# Substitutions in a helical minibinder against a bacterial pyrophosphokinase

The starting design was a 72-residue minibinder with three helices, of which the first and third lay against the target, 2-amino-4-hydroxy-6-hydroxymethyldihydropteridine pyrophosphokinase from a Planctomycetaceae bacterium.

Target sequence: MTKIFLSLGSNIAATCNLPAAVRLLSNRGNLLAISSVWQSPAVGFPDQDDFLNAAVMLESDVSASGVYQEWIADVENQLDRERDPNNKNAPRTIDVDLSLYGNRVLTVLGHQIPDPDILTRHHVAIPLAELDAMFVHPSCRLTLAEIAASLQNTGGALIRRDDVDLRHCS

Starting design: SYELEDERFEADFRAAQQRYEAFYGEAQRRAAEAGGDDEEQLARDPESLRLQEEILDNMRAIARERRRRRQQ

Structure prediction before any mutation:
């Protein structure tokens, strides 16, 4: 059994797509924790819908490649809009990333694990710290709480969306 | 003292983080002006990789110093 941290993002119908992603993932692994939902400012497009970020922690025997090829692929396929619209660059309904895979340091299908974004982006680090504040990052050796604290003054403001319930789409 | 060294490590991390943000902010601005999205190519940029490693190394130094202080 491996502790698996996934980062979630959405900017289309996010208040329904994020809970839907959590439900699909909970059918794959044993859901241990969910974060709050965090809103970040839209960059370059002030009239776009809110971009919302969250994270989940699960337990499973799945391999790191299985997370990408089975779990993430399934979620993105089921929640992705049709890929033959007129615009192939249309925003995606859901992004799922593998942030941490136990205490392992590895490269999986071209992705660095732990995800480098943990150390640089507060919208990644803050939700992850809510899942397990005392978890020690295997490369930098700080806890997730320490990383999030180091990043709290970076980027734009984050707003916690207490009105969004990751366990249920209303 | 340990307090002075801890402040220096935090300052080094913040300087590295500021350089990282400046690099990515400029890259995002150029991509928006060109009408494209070069985020994947920029992630492979040698300067991006160097800045990420600098941030990692600074966090390791902070972690080592905090561990030393707890053991004294």

On binder helix 1, F13 and R14 met target S150, while Q17, Y20 and E21 covered target T120 and T154. Helix 3 set M59 in a hydrophobic patch formed by target L119, C140, L142 and I147, with L56, R60 and A63 along the target loop from S139 to L142. Salt bridges joined binder E39 to target R121 and binder R66 to target E146.

Every structure and outcome described here was predicted by computation, and binding was never measured. Each variant was built from, and compared with, the best design so far, called the reference.

## I55D/L56F

On binder helix 3, I55 grazed target L119 and T120, and L56 rested against L119, S139 and C140. Changing them to aspartate and phenylalanine gave a variant that ranked far worse and could not be placed reliably on the target. A charge beside a hydrophobic surface and an oversized ring were both plausible causes.

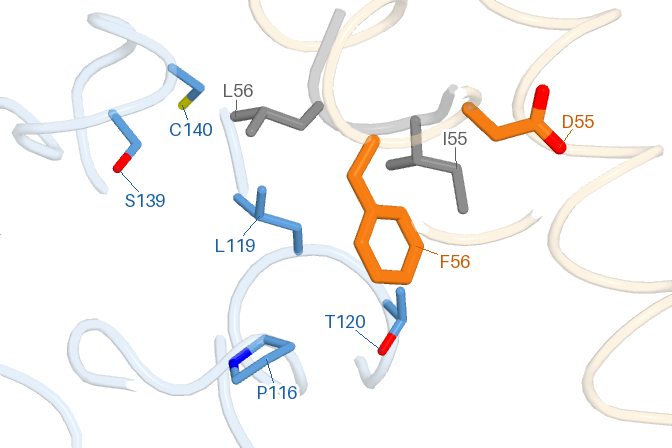
I55D/L56F near target P116, L119, T120, S139 and C140, with old side chains in gray, new ones in orange and target residues in blue. Only one of the repeated predictions is pictured each time, with dashes for its possible hydrogen bonds; the text goes by what most predictions agree on, which may be fewer bonds.

## Y24E/Q52F

Binder Y24 lightly touched target R121, and binder Q52 just reached target Q112 and P116. This pair of substitutions came out far behind in the prediction, with no dependable pose. Such marginal contacts did not explain so large a loss.

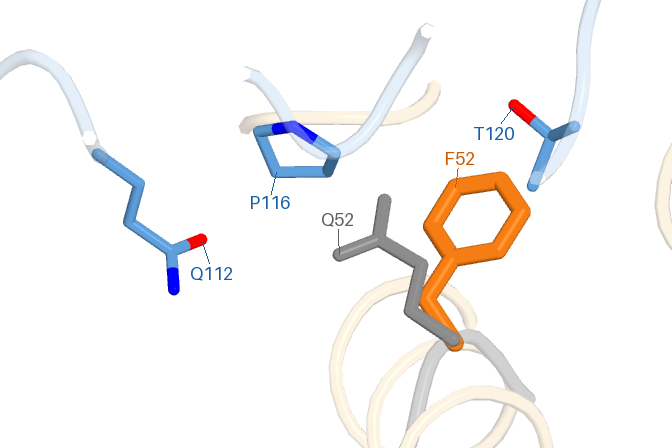
Q52F beside target Q112, P116 and T120.

## E39L/M59F

Leucine replaced binder E39, the partner of target R121, and phenylalanine replaced M59 in the hydrophobic patch. The variant ranked far worse, and its position on the target was uncertain. Loss of the salt bridge or the stiffer side chain at 59 could have been responsible; this variant alone could not distinguish them.

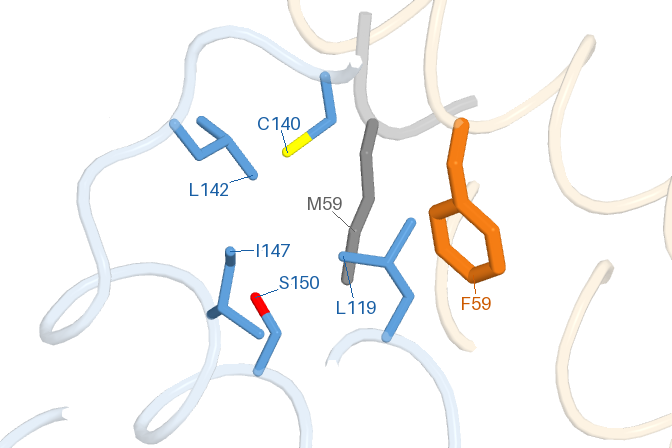
M59F with target L119, C140, L142, I147 and S150.

## Y20L

Binder Y20, which lay against target T120, became leucine. That single substitution put the design far behind in the prediction. No convincing complex emerged, perhaps because a shorter, branched side chain could supply neither tyrosine's flat face nor its polar tip.

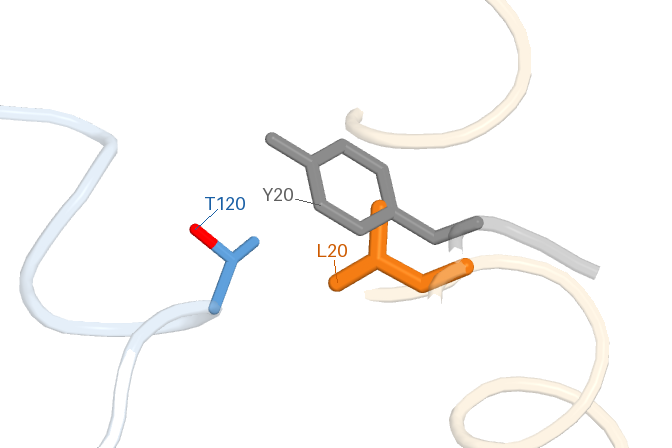
Y20L next to target T120.

## Y20F

Phenylalanine kept the ring that met target T120 and removed only the hydroxyl of binder Y20. It too ranked far worse, without a settled pose. Both replacements lacked the hydroxyl, which suggested that it mattered, although the starting contacts showed no hydrogen bond from it to the target.

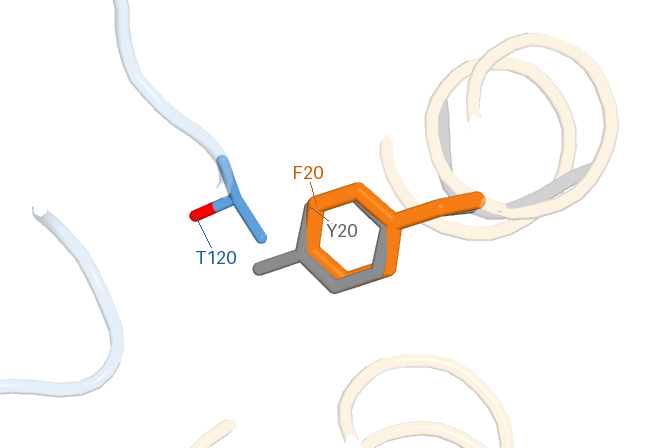
Y20F next to target T120.

## A63N/R67P

Binder A63 sat against target R141 and L142, and binder R67 brushed R141. With asparagine and proline in their places, the design came out far behind and had no reliable placement. Proline lacks the backbone NH used in helical hydrogen bonding and may have distorted helix 3, while asparagine may have crowded the target loop.

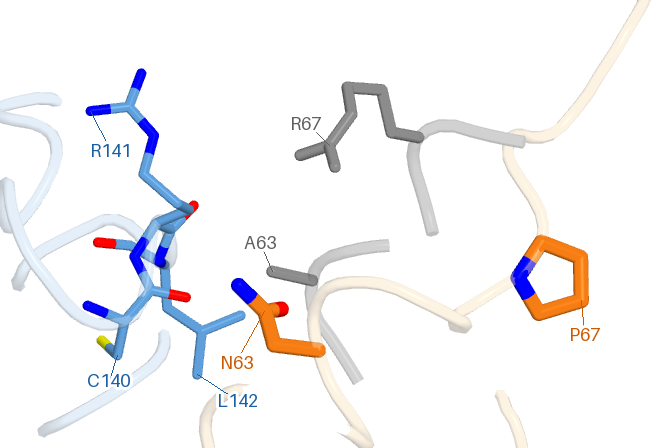
A63N/R67P alongside target C140, R141 and L142.

## R14Y/E39H

These substitutions replaced binder R14, hydrogen-bonded to the backbone of target S150, and binder E39, paired with target R121. The result ranked far worse, leaving the starting design as the reference. No trustworthy pose was found. Tyrosine and histidine were probably poor stand-ins for the charged groups, though their effects could not be separated.

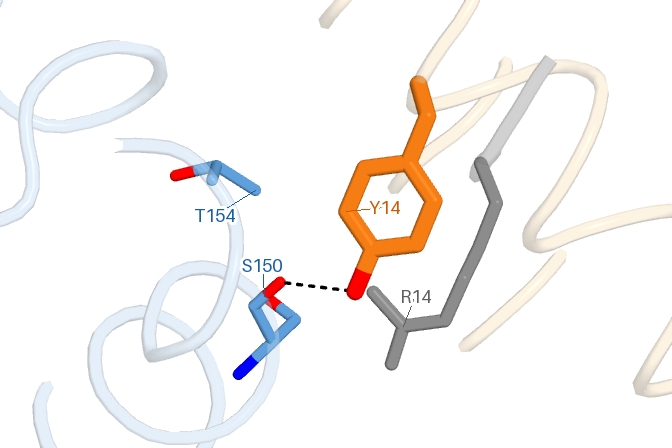
R14Y near target S150 and T154.

## E40D/M59F

Binder E40, on helix 2, had no consistent contact with the target, whereas M59 touched target L119, C140, L142 and I147. Aspartate at 40 with phenylalanine at 59 came out ahead in the prediction, and the variant became the reference.

The binder shifted. F59 lay on target L119 and C140, and D40 just reached target G110. Binder F13 gained target L142 and L151, and binder Y20 gained target P116. In exchange, binder R14 lost its hydrogen bond to target S150, and Q17 and E21 left target T154.

The gain may have come from better hydrophobic packing in the new pose, but neither substitution was tested alone. Because F59 was acceptable here, E39L became the likelier cause of the loss with E39L/M59F.

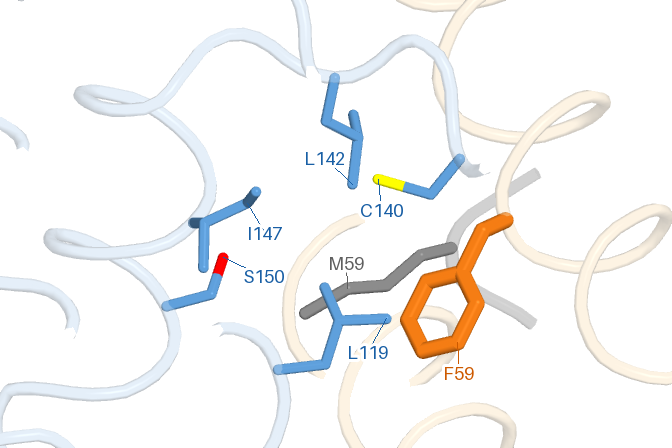
M59F among target L119, C140, L142, I147 and S150.

## E39M

In the new reference, binder E39 lay along target G110, H111 and Q112 and was hydrogen-bonded to the backbone of H111 and Q112. Methionine ranked far worse, with no well-defined complex. It has similar reach but no carboxylate, so the loss of those hydrogen bonds was a likely cause. The earlier leucine and histidine variants had lacked the same group.

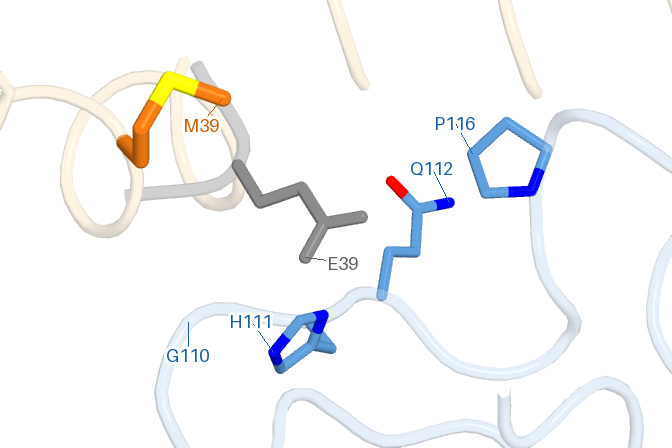
E39M beside target G110, H111, Q112 and P116.

## D37N/L56F

Binder D37 lay in a loop without lasting target contact, and L56 now rested on target S139. Substituting asparagine and phenylalanine left the design far behind in the prediction and its pose in doubt. Both variants containing L56F had now fared badly, hinting that the ring fitted poorly, but each carried another substitution.

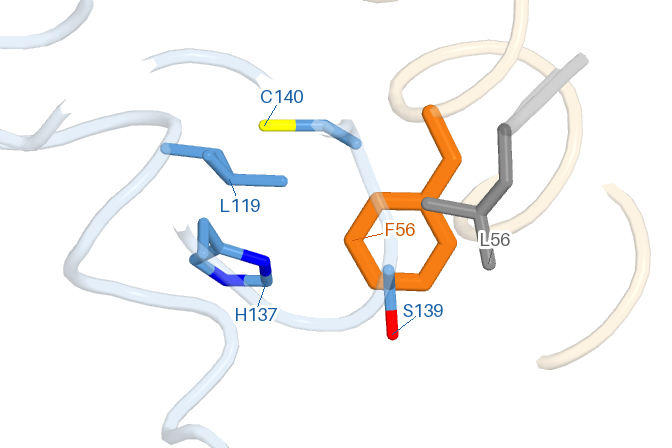
L56F with target L119, H137, S139 and C140.

## D40Y/F59I

Tyrosine replaced binder D40, at the edge of target G110, and isoleucine replaced F59, on target L119 and C140. This variant ranked far worse and could not be positioned with confidence. A β-branched side chain may have covered the patch less well than methionine or phenylalanine, or tyrosine may have been too bulky at 40.

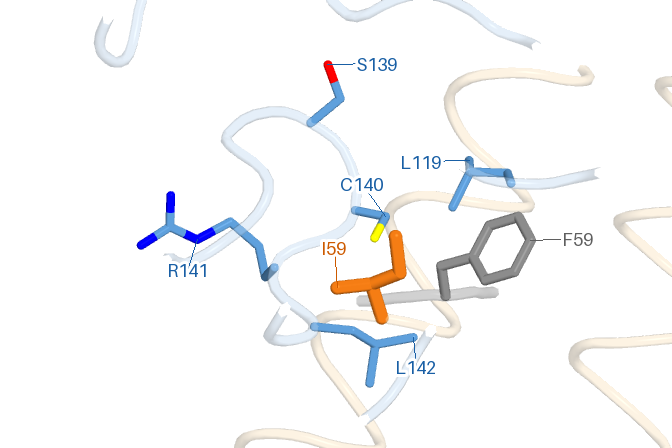
F59I facing target L119, S139, C140, R141 and L142.

## E39I/R60K

Binder E39, which engaged the backbone of target H111 and Q112, became isoleucine. Binder R60, hydrogen-bonded to the backbone of target S139 and lying against C140 and R141, became lysine. The pair came out far behind, with no credible pose. Removing the carboxylate could have accounted for this, so the effect of lysine remained unknown.

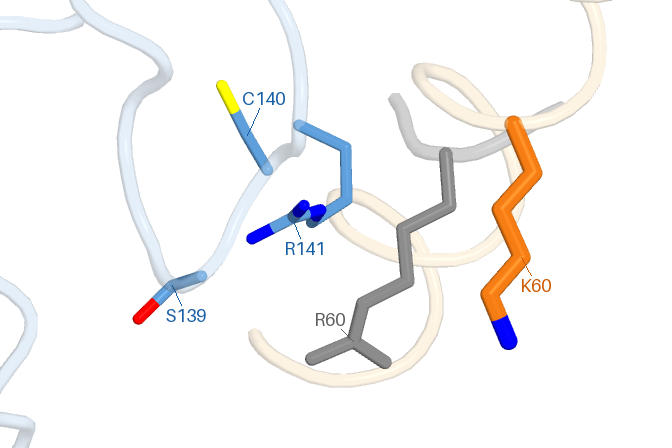
R60K near target S139, C140 and R141.

## E10H

On binder helix 1, E10 made no persistent contact with the target. Histidine there ranked better and was carried forward with E40D/M59F.

H10 settled against target A149 and S150 and formed a hydrogen bond to S150, while neighboring binder F9 gained contact with target E146. An imidazole ring offers both a packing surface and hydrogen-bonding nitrogens, which probably suited these small, exposed residues and extended the interface.

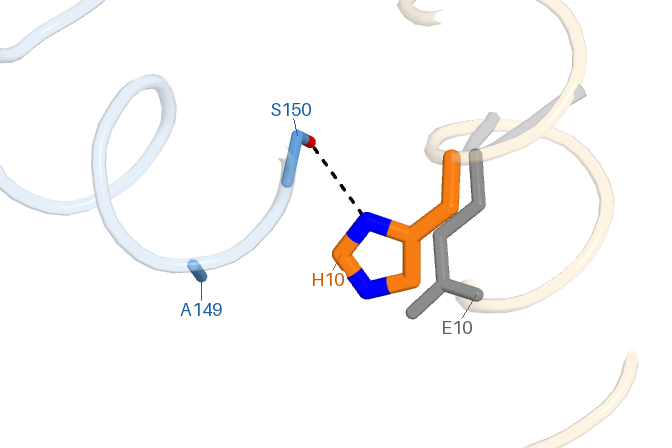
E10H beside target A149 and S150.

## A63G

Glycine removed the methyl group with which binder A63 met target R141 and L142. In the prediction, the variant fell far behind and lacked a dependable pose. Lost packing and a more flexible helix were both likely contributors. Together with A63N/R67P, this suggested a preference for a small, helix-forming residue.

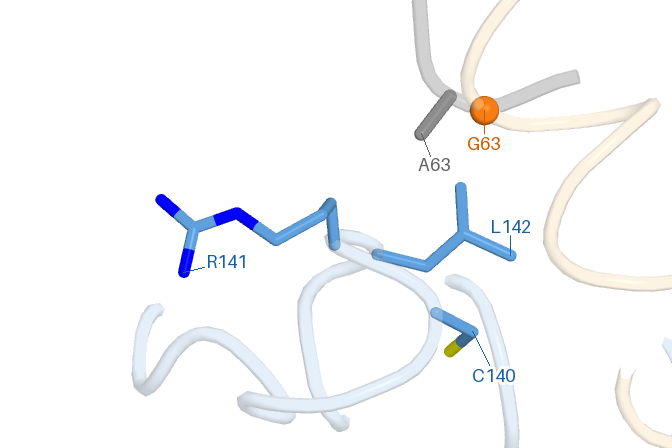
A63G with target C140, R141 and L142.

## Q17A/Y24M

Binder Q17 lay against target T120 and L151, and binder Y24 against target P116. With alanine and methionine at these positions, the variant ranked better and became the reference.

A17 only skimmed target L119, T120 and L151, and M24 kept the contact with P116. Binder F13 gained target L119, and R14 recovered its hydrogen bond to the backbone of target S150, while binder L56 parted from target S139. The smaller residue at 17 may have let helix 1 sit closer, although the credit could not be divided between the substitutions.

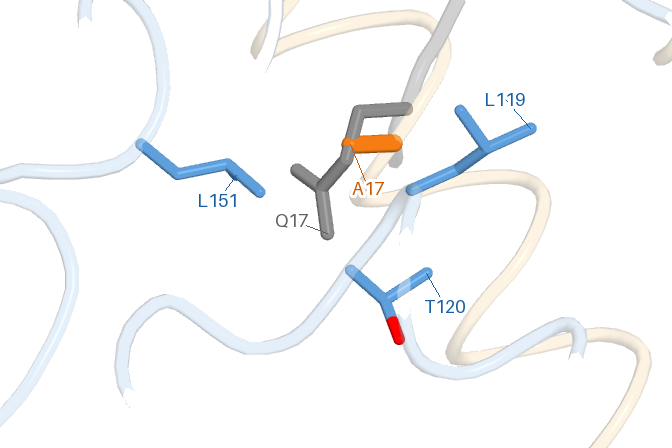
Q17A near target L119, T120 and L151.

## E10H/Q17A/Y24M/E40D/M59F

The best design overall combined these substitutions. It ranked far better than the starting design, and its interface was predicted with confidence.

Final design: SYELEDERFHADFRAAAQRYEAFMGEAQRRAAEAGGDDEDQLARDPESLRLQEEILDNFRAIARERRRRRQQ

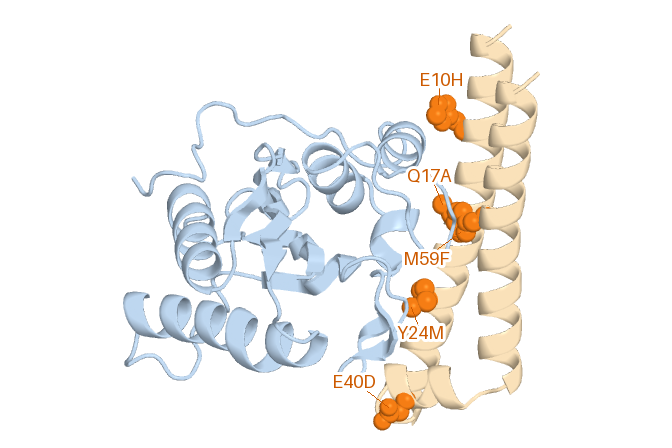
The final complex, with the target in pale blue, the binder in pale orange and the side chains that differ from the start as orange spheres.

## What the target wants from a binder

The predictions favored aromatic side chains over the target's hydrophobic surface: binder F13 on L119, L142, I147 and L151, binder F59 on L119 and C140, and binder F9 on L142. Binder position 20 called for tyrosine, at least in the starting pose. Alanine suited position 63, and alanine at 17 did well together with methionine at 24.

Around this core, the favored design placed polar groups. Binder H10 and R14 were hydrogen-bonded to target S150, binder Q52 to target Q112, and binder R60 and R67 to the backbone of target S139 and R141, respectively. Binder R66 and R67 paired with target E146, and binder E21 with target R121. Glutamate was also favored at binder position 39: every variant that replaced it ranked far worse, although it was not among the final design's main contacts.

The predictions argued most directly against removing the hydroxyl at binder position 20, the carboxylate at 39 or the methyl group at 63. Aspartate at 55, phenylalanine at 56, isoleucine at 59 and proline at 67 also looked unfavorable, with less certainty because each was tested only alongside another substitution.